# Designing a minibinder against a Prochlorococcus DUF3303 protein

A tryptophan on one of its helices marks the binding site of this target, a DUF3303 domain-containing protein from Prochlorococcus. Charged helical residues lie near it, and a strand runs alongside. The binder is a 92-residue miniprotein.

Target sequence: MLFLISYKFSDANAQEKGAKMLTEWYDKGGPQNRPEGYNVKSWIFLPQHGNGYSVVNTDSLETIWRQWRPWRELMEITIEPCADLDETVALYR

Starting binder: QTLAEARRDVRALIAVIREANRQADDSNWARVFAELVERNRGRFSPEFVESLRRALDAFGGDDLSPVANRSFRKNMESVAAYGAALLKLADS

The predicted pose of the binder on its target:
Amino acid sequence: MLFLISYKFSDANAQEKGAKMLTEWYDKGGPQNRPEGYNVKSWIFLPQHGNGYSVVNTDSLETIWRQWRPWRELMEITIEPCADLDETVALYR
Amino acid sequence: QTLAEARRDVRALIAVIREANRQADDSNWARVFAELVERNRGRFSPEFVESLRRALDAFGGDDLSPVANRSFRKNMESVAAYGAALLKLADS
């Protein structure tokens, strides 16, 4: 199932701390150490707004929340099930 | 999971969210939600209850800060709204 994950840092201090945590996670091989069945389709950040988006394919809300748990105090996180183009077309036929 | 089971689970989830929103605020939303799910366990499929429980536990359990409670509430609301939208399309 596809999920749209949206996040916005609470303030500039939270953004600075979150960027340090992200850099550390990345440098420790974070992208290569993702759990089985957690397939990141995209991950983007909008530095002009201090928010970001990720599209993930997974069967588990549990897996999503486990990945995002370290950031839960720095940002409000929105996790929404969604449909890709093929699924959307199927829904309306 | 059958369409009838999905409809039952979505209806029960909507009802529990509505009651949690009536009783709770940002300080205790996840705890109240978890209690209501448990009291209404018979209205859900067992697999669905277990998936909700695992998601909450993965995020930090039912003693969440206000910002974390808002995040979890928004996720539950979106899951319910998505399920309702799909059932509406299937019925048309």

Binder helix 3 lies against the target's L61, E62, R66, R69, R72 and that tryptophan, W65. Helix 4 also meets W65, follows the strand from E76 to P81 and reaches L91 and Y92.

All structures and binding effects here are computed, not measured, and may be mistaken. Substitutions are always in the binder, and each mutant is compared with its parent, the best design so far.

## F59→Q and V67→R

Binder F59, in helix 3, rests on target W65, R69 and R72, while V67, in helix 4, touches E73 and E76. Is this mutant predicted to improve on the starting design?

Yes, and it becomes the parent. Q59 keeps the W65 contact and a backbone hydrogen bond to R72. R67 adds contact with target M75 and a hydrogen bond to the E73 backbone. A positive side chain plausibly suits this acidic patch, though the pair does not separate the two effects.

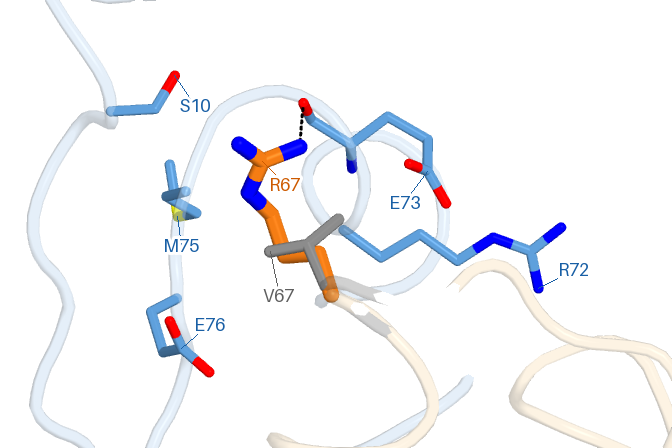
V67→R near target E73, M75 and E76, with the old side chain gray, the new one orange and target residues blue. Here and below, any dashes link polar atoms that lie close in one sampled model; only those that persist from model to model count as bonds in the text.

## A55→R

Binder A55, in helix 3, sits against target L61. Does arginine here impair predicted binding?

Yes, severely, and no reliable bound structure emerges. A long, charged side chain probably cannot fit where a methyl group meets a leucine.

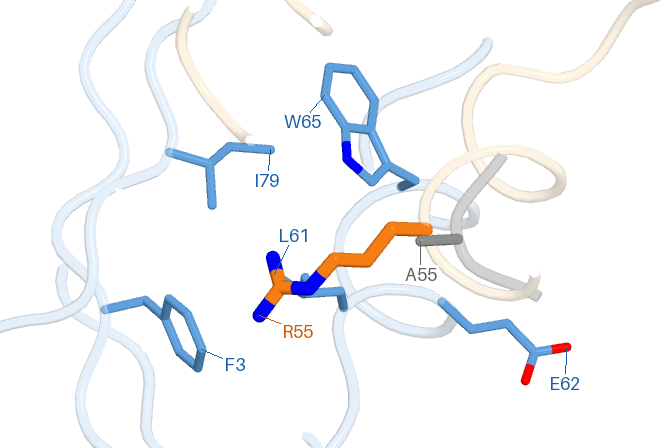
A55→R laid onto the parent's pose, near target L61, E62 and W65.

## K74→I

Binder K74, in helix 4, forms a salt bridge with target E76. Which better describes the mutant in the prediction: a stronger binder than the parent, or a weaker one?

A much weaker one. I74 touches target T78 but cannot pair with E76, and binder R67 shifts from the E73 and M75 side chains toward S10. The charge pair seems worth more than the new nonpolar contact.

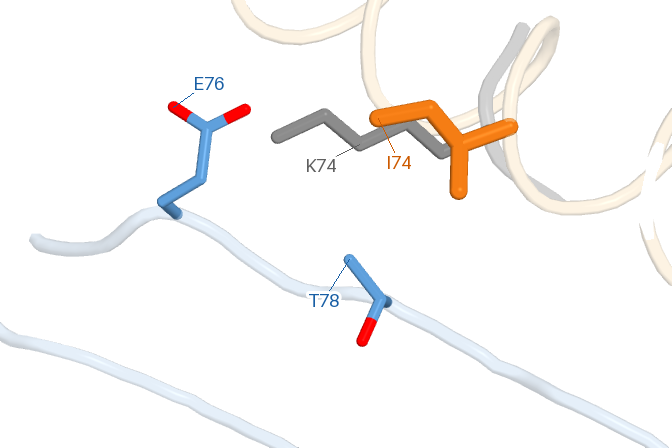
K74→I beside target E76 and T78.

## Q59→R and Y82→D

Binder Q59 touches target W65 and bonds to R72, while Y82, in helix 4, lies on P81 and C82. Is this mutant expected to improve on the parent?

No, it is a large step backward, with no dependable pose. R59 would bring positive charge toward the target's arginines, and D82 would remove a ring from the proline. Either could be responsible.

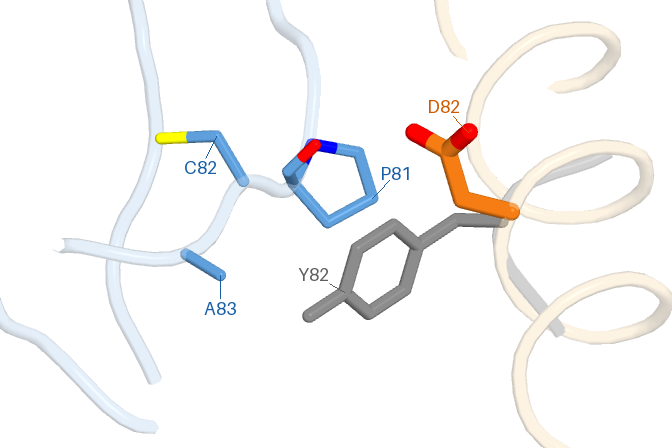
Y82→D laid onto the parent's pose, near target P81, C82 and A83.

## A58→I

Binder A58, in helix 3, nestles against target E62. Does isoleucine impair modelled binding?

Yes, greatly, and the binder's placement becomes uncertain. The helices probably approach too closely here to admit a branched side chain.

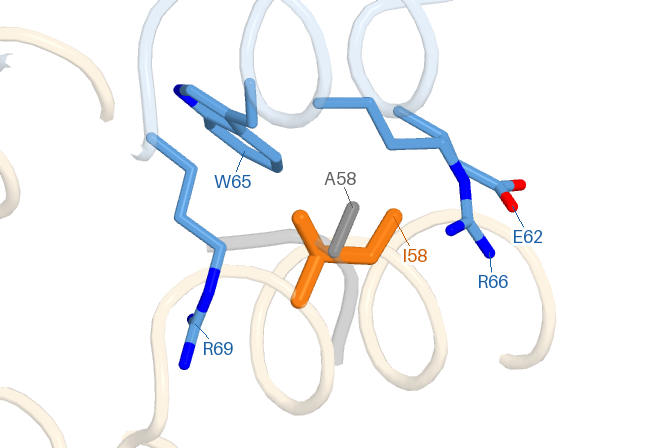
A58→I near target E62, W65, R66 and R69.

## S71→Y

Binder S71, in helix 4, touches target I77 and hydrogen-bonds to its backbone. Is the mutant computed to bind more strongly than the parent, or more weakly?

Far more weakly, and no convincing complex forms. Serine can reach the strand backbone at close range, whereas a tyrosine ring would likely push helix and strand apart.

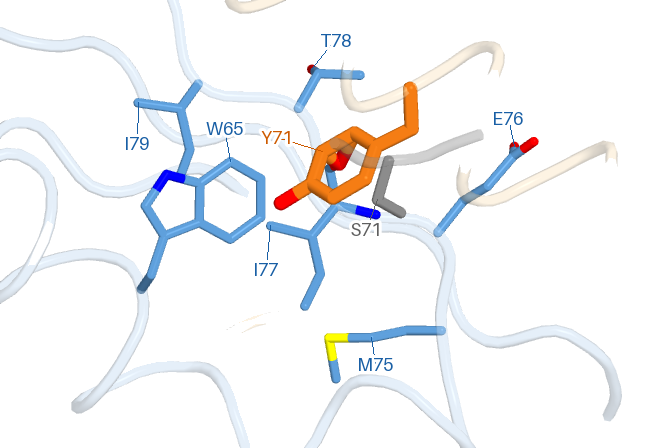
S71→Y beside target W65 and the strand from M75 to I79.

## Q59→I and G60→D

Binder Q59 contacts target W65 and R72, and G60, in the following loop, only grazes R69 and R72. Does the prediction make this mutant an improvement?

No, it is roughly equal, and the parent stays. I59 keeps the W65 contact without the bond to R72, while D60 forms no salt bridge with either arginine. Binder A58 and A68 gain contacts and S78 loses its bond to target E80, so small gains and losses may cancel.

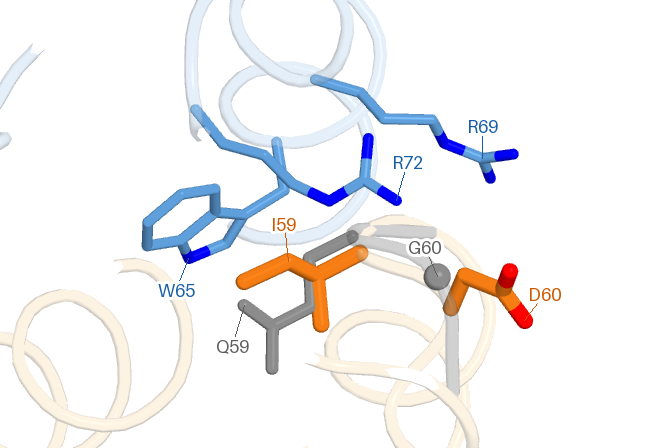
Q59→I and G60→D near target W65, R69 and R72.

## R54→Y

Binder R54, in helix 3, lies against target E62 and forms a salt bridge with it. Does tyrosine harm predicted binding?

Yes, badly, leaving no trustworthy pose. A rigid, neutral ring is probably a poor replacement for a flexible, positive side chain beside a glutamate.

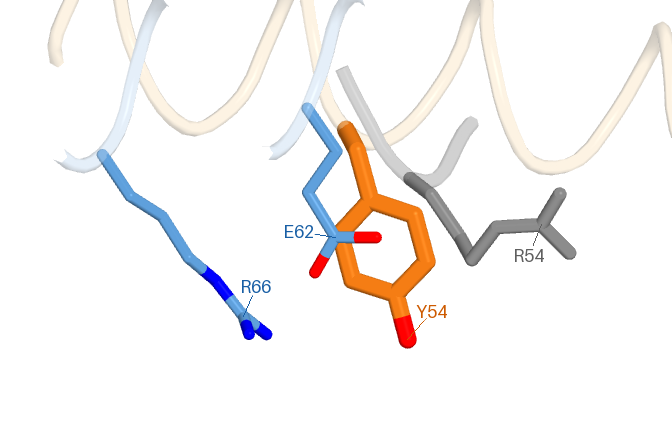
R54→Y near target E62 and R66.

## N75→S

Binder N75, in helix 4, touches target W65 and I79, hydrogen-bonding to the tryptophan and to the I79 backbone. Should we expect a stronger binder or a weaker one?

A stronger one, which becomes the parent. S75 keeps both the contact and the bond with I79 but lets go of W65. The lost contacts do not explain the gain; perhaps the shorter side chain lets the helix sit more comfortably on the strand.

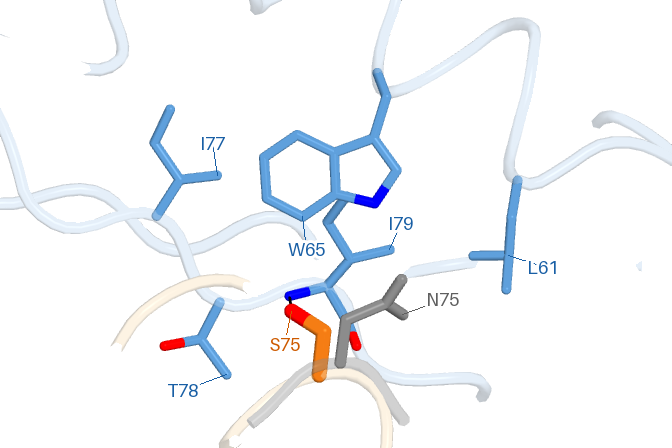
N75→S near target L61, W65, I77 and I79.

## R54→F and A58→M

Binder R54 and A58 both touch target E62 in this parent. Is the mutant predicted to be an improvement?

No, it falls far behind and has no credible pose. Their effects cannot be separated, but both substitutions echo earlier single ones: a ring replaces the charge at 54, and bulk is added at 58.

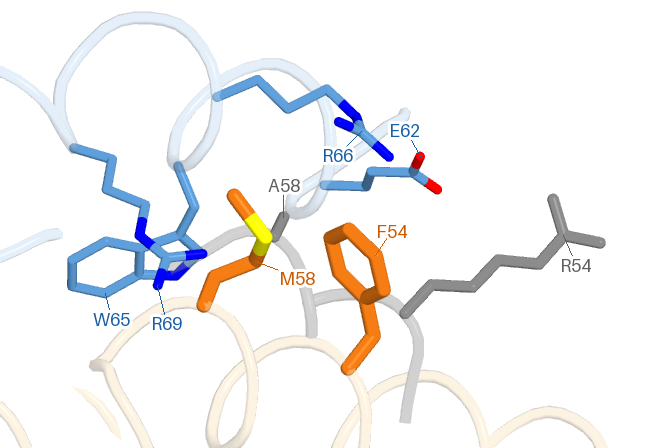
A58→M and R54→F near target E62, W65, R66 and R69.

## Y82→R

Binder Y82 covers target P81 and C82. Does arginine impair computed binding?

Yes, by a wide margin. R82 still touches P81, and it adds a hydrogen bond to the C82 backbone and a salt bridge with target E87. Binder R70, however, loses its close contact with E76. The new polar links apparently fail to replace an aromatic ring on the proline.

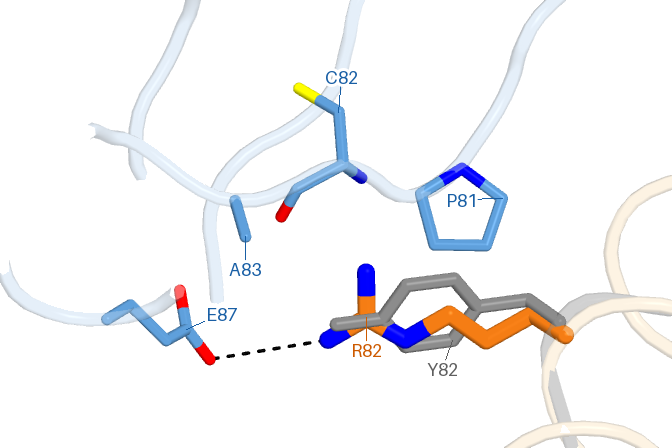
Y82→R near target P81, C82, A83 and E87.

## Q59→E and R67→H

Binder Q59 meets target W65 and R72, while R67 spans E73, M75 and E76 and bonds to the E73 backbone. Is the modelled mutant a stronger binder or a weaker one?

A much weaker one. E59 keeps the glutamine's contacts. H67 bonds to the R72 backbone instead and no longer reaches M75 or E76, and binder R70 again loosens from E76. Lost reach and charge at 67 are a plausible cause, although E59 may contribute.

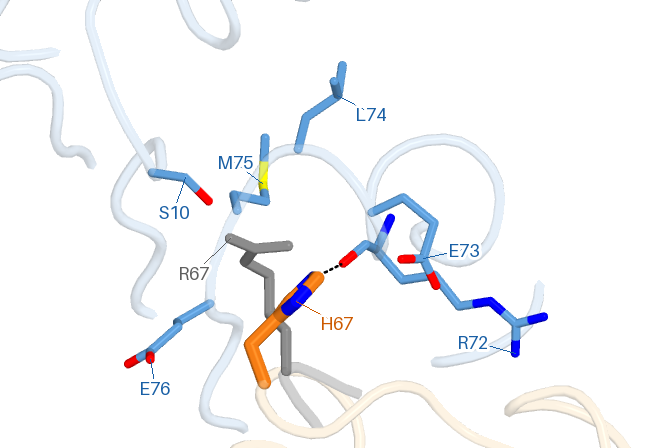
R67→H near target S10, R72, E73, M75 and E76.

## A68→D and S75→T

Binder A68, in helix 4, just brushes target E73, and S75 bonds to the I79 backbone. Is this mutant expected to surpass the parent?

No, it is a major setback. T75 keeps its bond and adds contact with target L61, while D68 hardly meets R72. Binder S65 loses its hydrogen bond to E73, and R67 and R70 each lose a contact. An acid near E73 or a branched residue against the strand could be unsettling the helix.

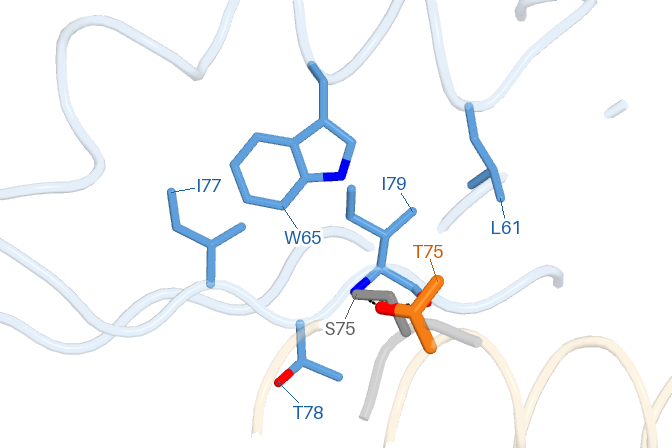
S75→T near target L61, W65, I77 and I79.

## Q59→F

Binder Q59 touches target W65 and bonds through its backbone to R72. Does restoring the original phenylalanine impair predicted binding?

No, it improves binding, and this mutant becomes the parent. F59 keeps the bond and spreads across W65, R69 and R72, while binder S75 now touches W65. The ring probably suits both the tryptophan and the flat faces of the arginines. In hindsight, V67→R likely supplied the first mutant's gain.

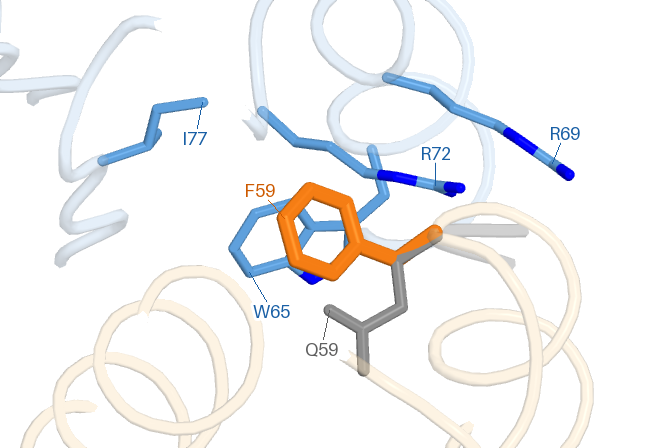
Q59→F near target W65, R69, R72 and I77.

## A55→G and R67→K

Binder A55 touches target L61, and R67 stretches over E73, M75 and E76. Does the prediction favor stronger binding or weaker?

Stronger, and both substitutions are carried forward. G55 gives up L61 and only skims E62 and W65. K67 keeps the arginine's contacts and adds a hydrogen bond to target S10. That bond, or extra room for helix 3, may explain the gain, but neither substitution is tested alone.

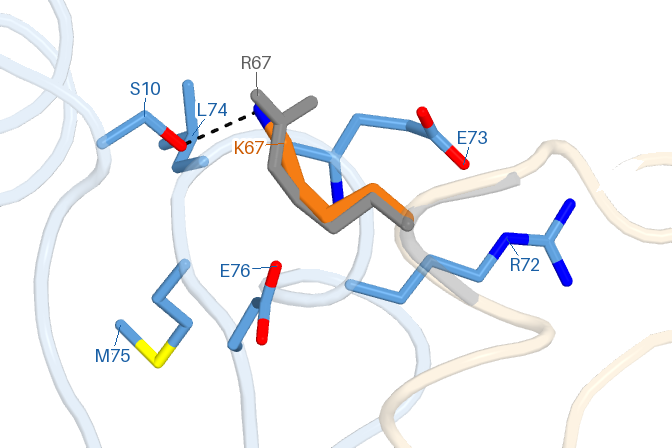
R67→K near target S10, E73, M75 and E76.

## A68→L

Binder A68 lies just within reach of target R72 and E73. Is the leucine mutant predicted to be an improvement?

No, it is far worse. L68 presses against R72, while binder F59 loses its side-chain contacts with R69 and R72, and S65 loses its bond to E73. The leucine seems to disturb better interactions nearby. That S65 bond also disappears in the mutant carrying D68.

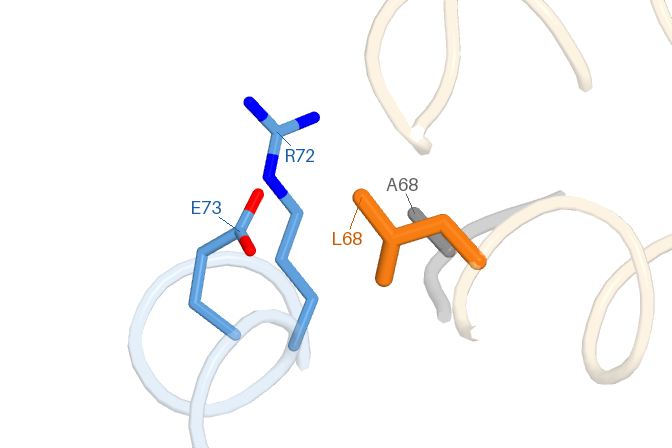
A68→L beside target R72 and E73.

## The resulting design

The best design overall is the parent produced by A55→G and R67→K. It differs from the start by A55→G, V67→K and N75→S, is predicted to bind far better, and has a confidently modelled interface.

Final binder: QTLAEARRDVRALIAVIREANRQADDSNWARVFAELVERNRGRFSPEFVESLRRGLDAFGGDDLSPKANRSFRKSMESVAAYGAALLKLADS

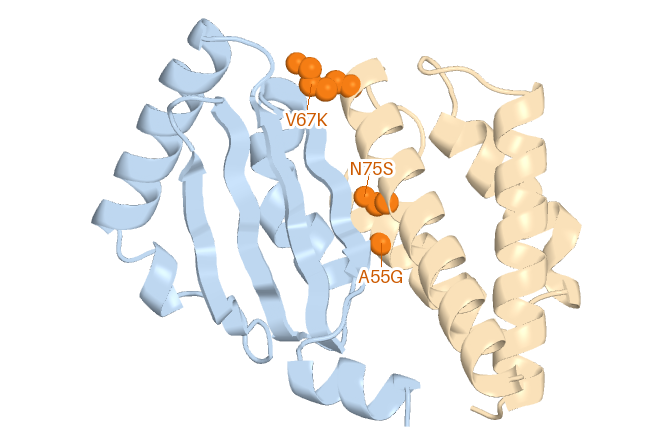
The whole final complex, with the target pale blue, the binder pale orange and side chains that differ from the start as orange spheres.

## What this target wants

The predictions favor aromatic rings at two binder positions: F59 against target W65, R69 and R72, and Y82 on P81. They also favor long, positive side chains facing the target's glutamates, with R54 beside E62, lysine or arginine at 67 over E73 and E76, and K74 paired with E76.

Where the chains come close, small residues are favored: glycine or alanine at 55, alanine at 58 and 68, and serines at 71 and 75 that bond to the backbone of target I77 and I79. Binder S65, R70, F72, S78, V79, L86 and L89 complete the interface, but are never varied.

The predictions argue against bulk at 55, 58, 68 or 71, against neutral replacements for R54 or K74, and against trading the ring at 82 for a charge. An added contact is no assurance of a predicted gain, especially when its neighbors lose theirs.